Sequence edits to a minibinder against a Coriobacteriaceae HAD family hydrolase

The starting design is a 67-residue minibinder that rests its second and third helices against a HAD family hydrolase from Coriobacteriaceae.

Starting design: MEEFLASLSDEELKKLRIALGDLKHEIWDKAYEEEGEPTEEVRAVMAALPKVLRAILREQEEREERR

Target, possibly one domain of the full protein: MAYPPVFVFDCDGTLLDSMGMWLSCQPKLLASYGVETTPDDFARFEHLSFEDECAAYHETWGVGNSGKEVLDRFNDMLEQEYSQNIVVLPGVVDFLESASEAGIALAIATSTPAHLVRLGLSANGLDRFFPEVTTTGEAGRSKEHPDVYDLALRRACERCNLADVSRSDVWVFEDAPFGLLSAGRAGYNTVGIFDPAGRGTREEVFSLADIAIDSFKELSLKRIAEYPASSHAGGSLSLDAEGRS

Residues numbered up to 67 below are the binder's, and all higher numbers are the target's. On binder helix 2, H25 sits against F206, I211 and A212, while W28 and Y32 cover the stretch from K222 to P228. Helix 3 lays M46 and P50 on Y227 and forms salt bridges with D210 and R185. All structures and changes in binding described here are computational predictions, and none has been checked by experiment. Each round edits the best design so far, called the reference.

1. W28Q/P50F replaces a tryptophan lying against target R223, E226, Y227 and P228, and a proline touching Y227. The variant scores far below the reference and cannot be placed reliably on the target. Loss of the broad indole surface is a plausible cause, although the bulk added at position 50 may also contribute.

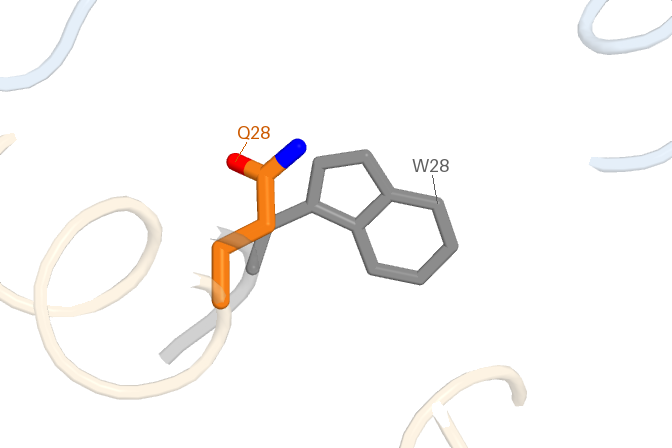
W28Q is shown with the old binder overlaid on the new pose, the old side chain gray and the new one orange; target residues, blue in close-ups, are too distant to be drawn here. Throughout, dashed lines are the polar contacts of just the one model drawn; the text counts only contacts that most of the models share.

2. M46Q/E61F changes two helix 3 residues, the first touching target Y227 and P228 and the second R185. The modelled interaction gets much weaker, and the binder's position becomes uncertain. A polar amide may suit the two rings poorly, and phenylalanine cannot complement the arginine's charge, but these effects are not separated.

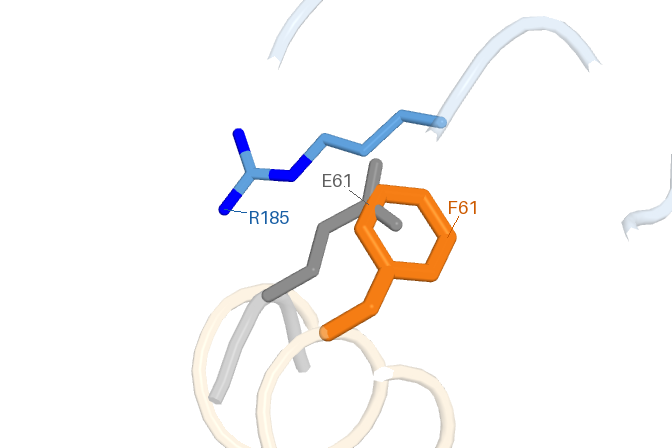
E61F is shown with target R185.

3. I18N/H25M alters the isoleucine against target E203 and the histidine that contacts F206, I211 and A212 while hydrogen bonding to the F206 backbone. The pair comes out far behind in the prediction. No dependable pose emerges, and either the loss of nonpolar surface at position 18 or the loss of the histidine's hydrogen bond could be responsible.

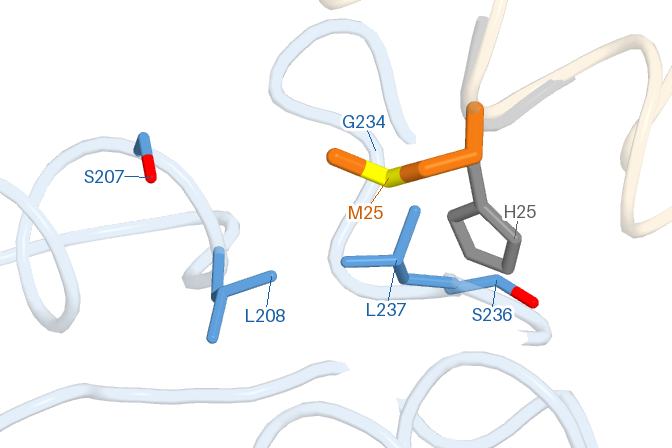
H25M is shown with target S207, L208, G234, S236 and L237, with the old binder overlaid on the new pose.

4. I18R changes only the residue resting on target E203. It is expected to reduce affinity sharply, and the model settles on no convincing arrangement. Although arginine could in principle pair with the glutamate, this position seems to prefer a compact nonpolar side chain, which would also fit the result with asparagine.

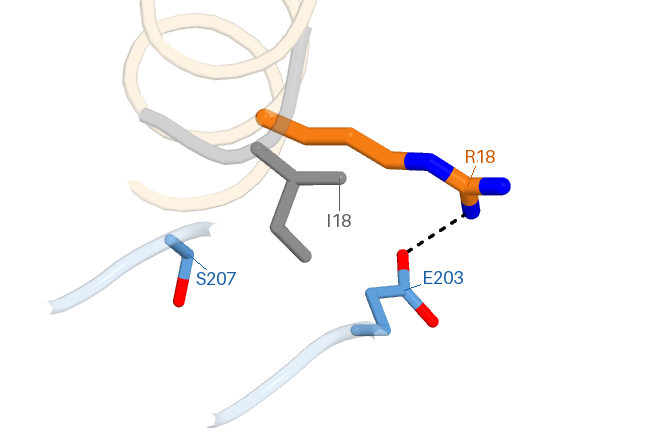
I18R is shown with target E203 and S207.

5. E37S/P50R replaces a loop glutamate salt-bridged to target K222 and the proline on Y227. The variant scores above the reference, and both edits are carried forward. R50 keeps the Y227 contact, forms a salt bridge with D210, and hydrogen bonds to N189 and the P228 backbone. In the loop, S37 hydrogen bonds to E226, the G36 backbone bonds to K222, and P38 meets E226. The packing of D29 against R223 and the salt bridge from E64 to R185 are lost. The arginine's network probably helps, though the loop edit may share the credit.

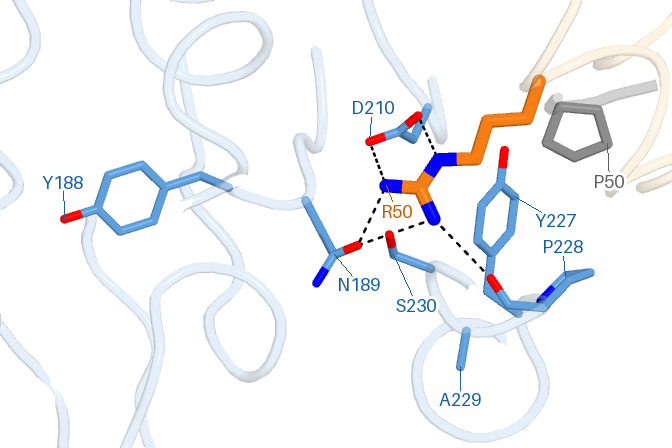
P50R is shown with target Y188, N189, D210, Y227, P228, A229 and S230.

6. K24G/A47M replaces a lysine that lies along target D210 and hydrogen bonds to the A209 and D210 backbone, together with an alanine that grazes P228. The modelled interaction gets weaker. M47 reaches P228 and L237, and R54 settles against G184, but G24 makes no lasting contact. The added packing apparently fails to offset the lost hydrogen bonds, and glycine may also loosen helix 2.

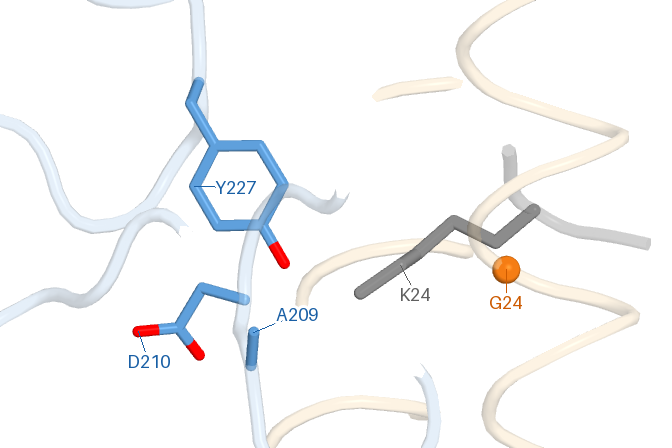
K24G is shown with target A209, D210 and Y227.

7. P38A/E61L edits the loop proline against target E226 and the glutamate now salt-bridged to R185. This design scores far below the reference. A38 only brushes E226, and S37 loses its hydrogen bond there. L61 lies against L181 and R185, while W28 gains contact with R223 and A47 with P228. The missing charge pair, a less constrained loop, or both may outweigh these gains.

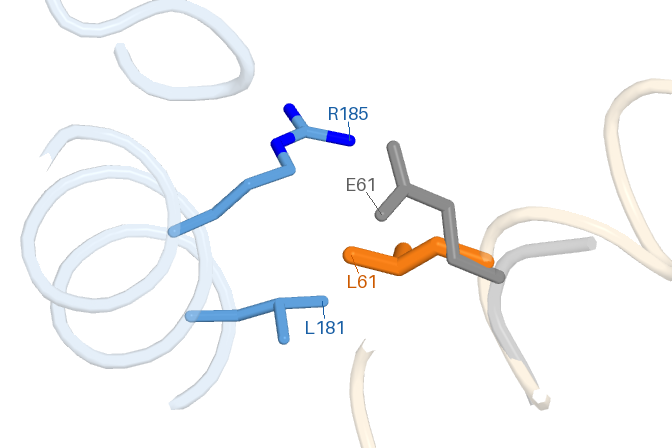
E61L is shown with target L181 and R185.

8. Y32F removes the hydroxyl from a tyrosine that rests on target R223 and hydrogen bonds to E226. The edit is expected to enhance affinity and becomes part of the reference. F32 lies across K222, R223 and E226, and W28 gains a hydrogen bond to the R223 backbone, although S37 loses its bond to E226. Without the hydroxyl, the ring may sit better on the aliphatic portions of these charged side chains.

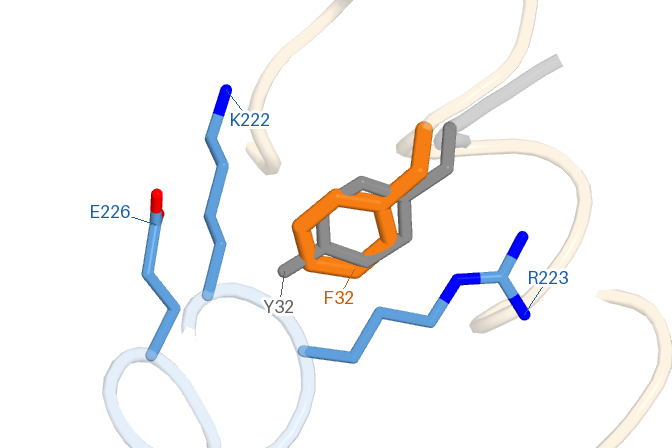
Y32F is shown with target K222, R223 and E226.

9. R43Y/R54Y replaces two arginines: R43 skims target E226 and P228, while R54 forms a salt bridge with D210 and contacts G184, hydrogen bonding to its backbone. In the prediction, the variant comes out far behind. Y43 hydrogen bonds to E226 and touches P228, and E64 regains its bridge to R185, but Y54 contacts only H232 and P38 leaves E226. Loss of the polar anchoring by R54 is the likeliest explanation, though neither edit is tested alone.

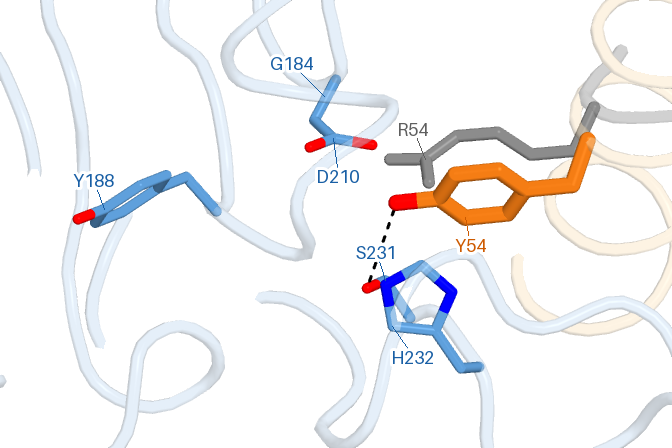
R54Y is shown with target G184, Y188, D210, S231 and H232.

10. E35N neutralizes a loop residue in marginal contact with target K222. The variant scores about level with the reference and is not retained. N35 has no persistent partner on the target, suggesting that this position contributes little.

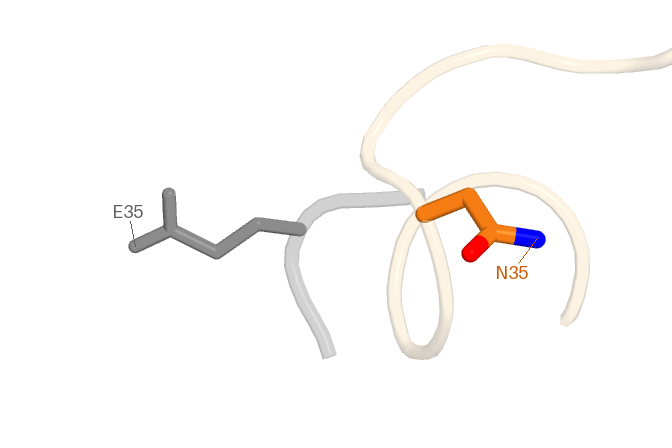
E35N is shown with the old binder overlaid on the new pose and no target residue near enough to draw.

11. F32V/R43Y/M46H changes the ring on target K222, R223 and E226, the arginine at the edge of E226 and P228, and the methionine on Y227 and P228. A large reduction in affinity is expected, and no trustworthy pose is found. Valine may cover too little of the target helix, and histidine may be too polar for its site, but the three edits cannot be disentangled.

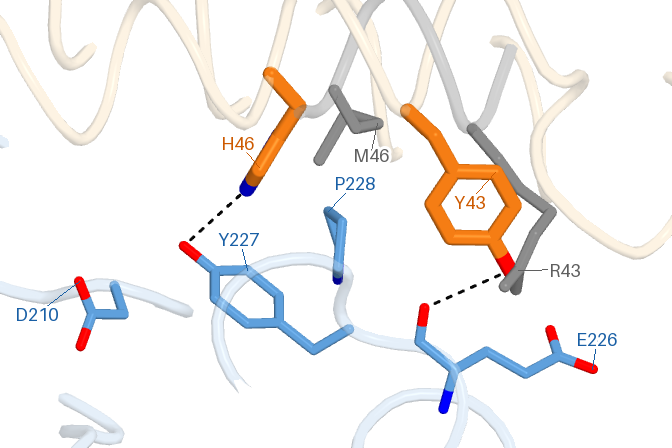
R43Y/M46H is shown with target D210, E226, Y227 and P228.

12. R17L/F32D replaces an arginine that touches target S207 and L208 and hydrogen bonds to the serine, along with the phenylalanine spanning K222, R223 and E226. The modelled interaction gets far weaker. L17 retains only packing against S207, and D32 only against R223. S37 switches its hydrogen bond from K222 to E226, W28 adds packing against R223, and the L57 backbone bonds to R185. Negative charge seems a poor substitute for a ring at position 32, despite the basic neighbors, although the lost R17 contacts may matter too.

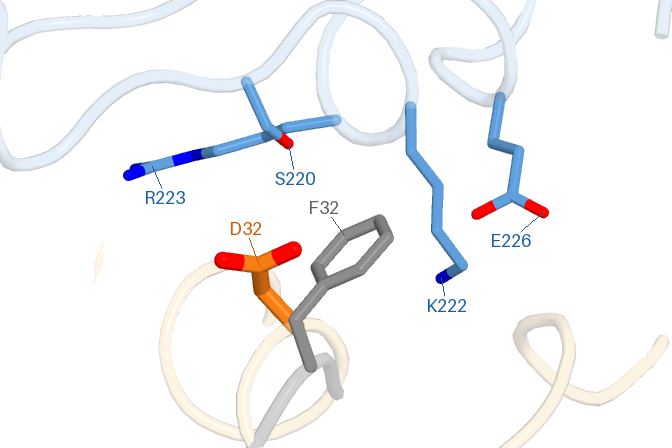
F32D is shown with target S220, K222, R223 and E226.

13. A47G removes a methyl group that now rests on target P228. Predicted affinity is essentially unchanged, and the reference keeps its alanine. G47 scarcely reaches P228, so this small contact appears dispensable.

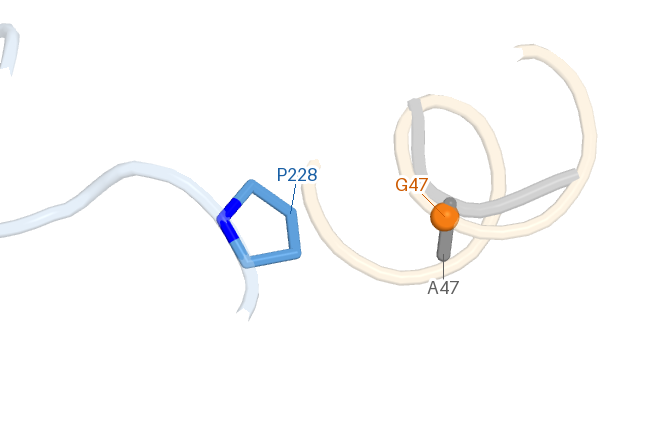
A47G is shown with target P228.

14. H25Y enlarges the ring that sits against target F206, I211 and A212 and hydrogen bonds to the F206 backbone. It scores below the reference. Y25 still touches F206 and A212 but loses I211 and the hydrogen bond. K24 bonds to the F206 backbone instead and gives up its packing against D210. The site probably favors histidine's smaller size and polar ring nitrogen.

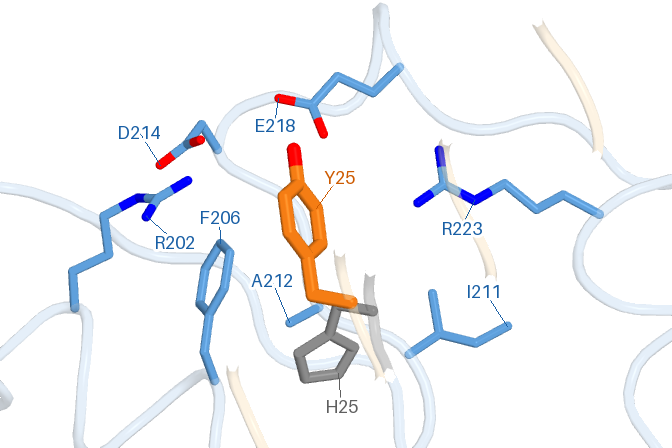
H25Y is shown with target R202, F206, I211, A212, D214, E218 and R223.

15. M46W places an indole where methionine meets target Y227 and P228. The prediction puts this variant far behind. W46 touches the same two residues, but K24 loses its packing against D210, W28 its hydrogen bond to R223, and S37 its bond to K222. New links from S37 to E226 and from E64 to R185 apparently do not compensate. The bulky ring may displace the surrounding interface.

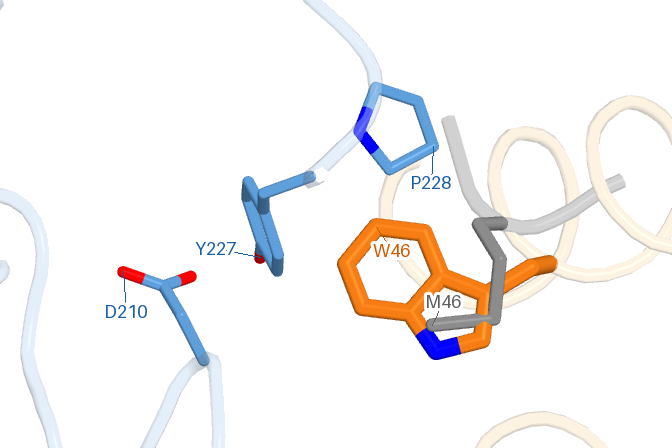
M46W is shown with target D210, Y227 and P228.

16. G21A/M46V/A47G edits a helix 2 glycine with no stable target contact, the methionine on target Y227 and P228, and the alanine on P228. The modelled interaction gets stronger, and all three edits are kept. A21 meets S207, V46 preserves both of methionine's contacts, G47 only grazes P228, and K24 regains a hydrogen bond to Y227 seen in the starting design. Because A47G alone makes little difference, the gain probably arises from alanine's added contact and helix propensity at position 21, a neater fit at position 46, or both.

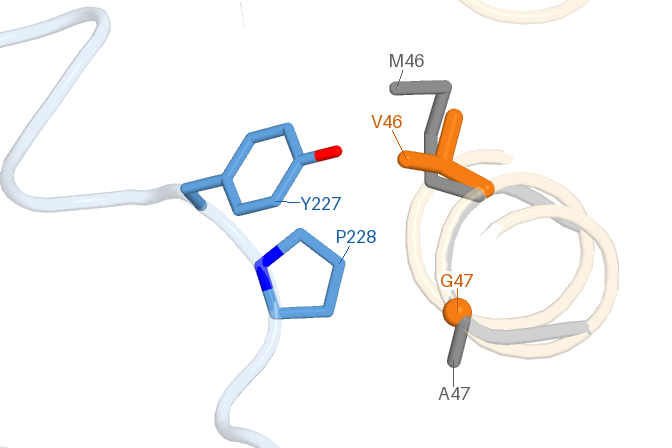
M46V/A47G is shown with target Y227 and P228.

The best design overall carries G21A/Y32F/E37S/M46V/A47G/P50R. It scores far above the starting design, and its interface is predicted with confidence.

Final design: MEEFLASLSDEELKKLRIALADLKHEIWDKAFEEEGSPTEEVRAVVGALRKVLRAILREQEEREERR

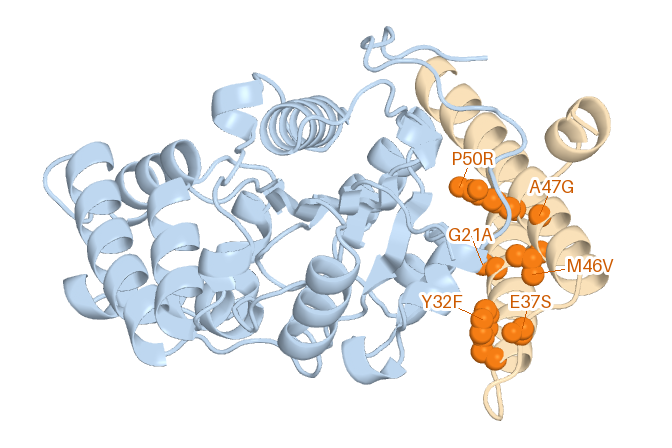
The final complex is shown with the target pale blue, the binder pale orange, and side chains that differ from the start as orange spheres.

Against this target, the predictions favor close-fitting side chains flanked by polar anchors, several of which reach the target backbone. On helix 2, single edits support isoleucine over arginine at position 18, histidine over tyrosine at 25, and phenylalanine over tyrosine at 32. Combined edits suggest, less directly, keeping W28 across target E226 to P228, K24 at the A209 and D210 backbone, and R17 and a small alanine at position 21 beside S207.

On helix 3, the predictions favor a modest nonpolar residue at position 46 against target Y227 and P228, arginines at 50 and 54 around D210, and glutamate at 61 opposite R185. The preferred loop has S37 and P38 beside target K222 and E226. Most of these preferences also rest on combined edits, while positions 35 and 47 tolerate the single changes tried. The models argue against extra bulk at 25 or 46, removal of the rings at 28 or 32, and trading the salt bridges and backbone hydrogen bonds of these anchors for nonpolar contact alone.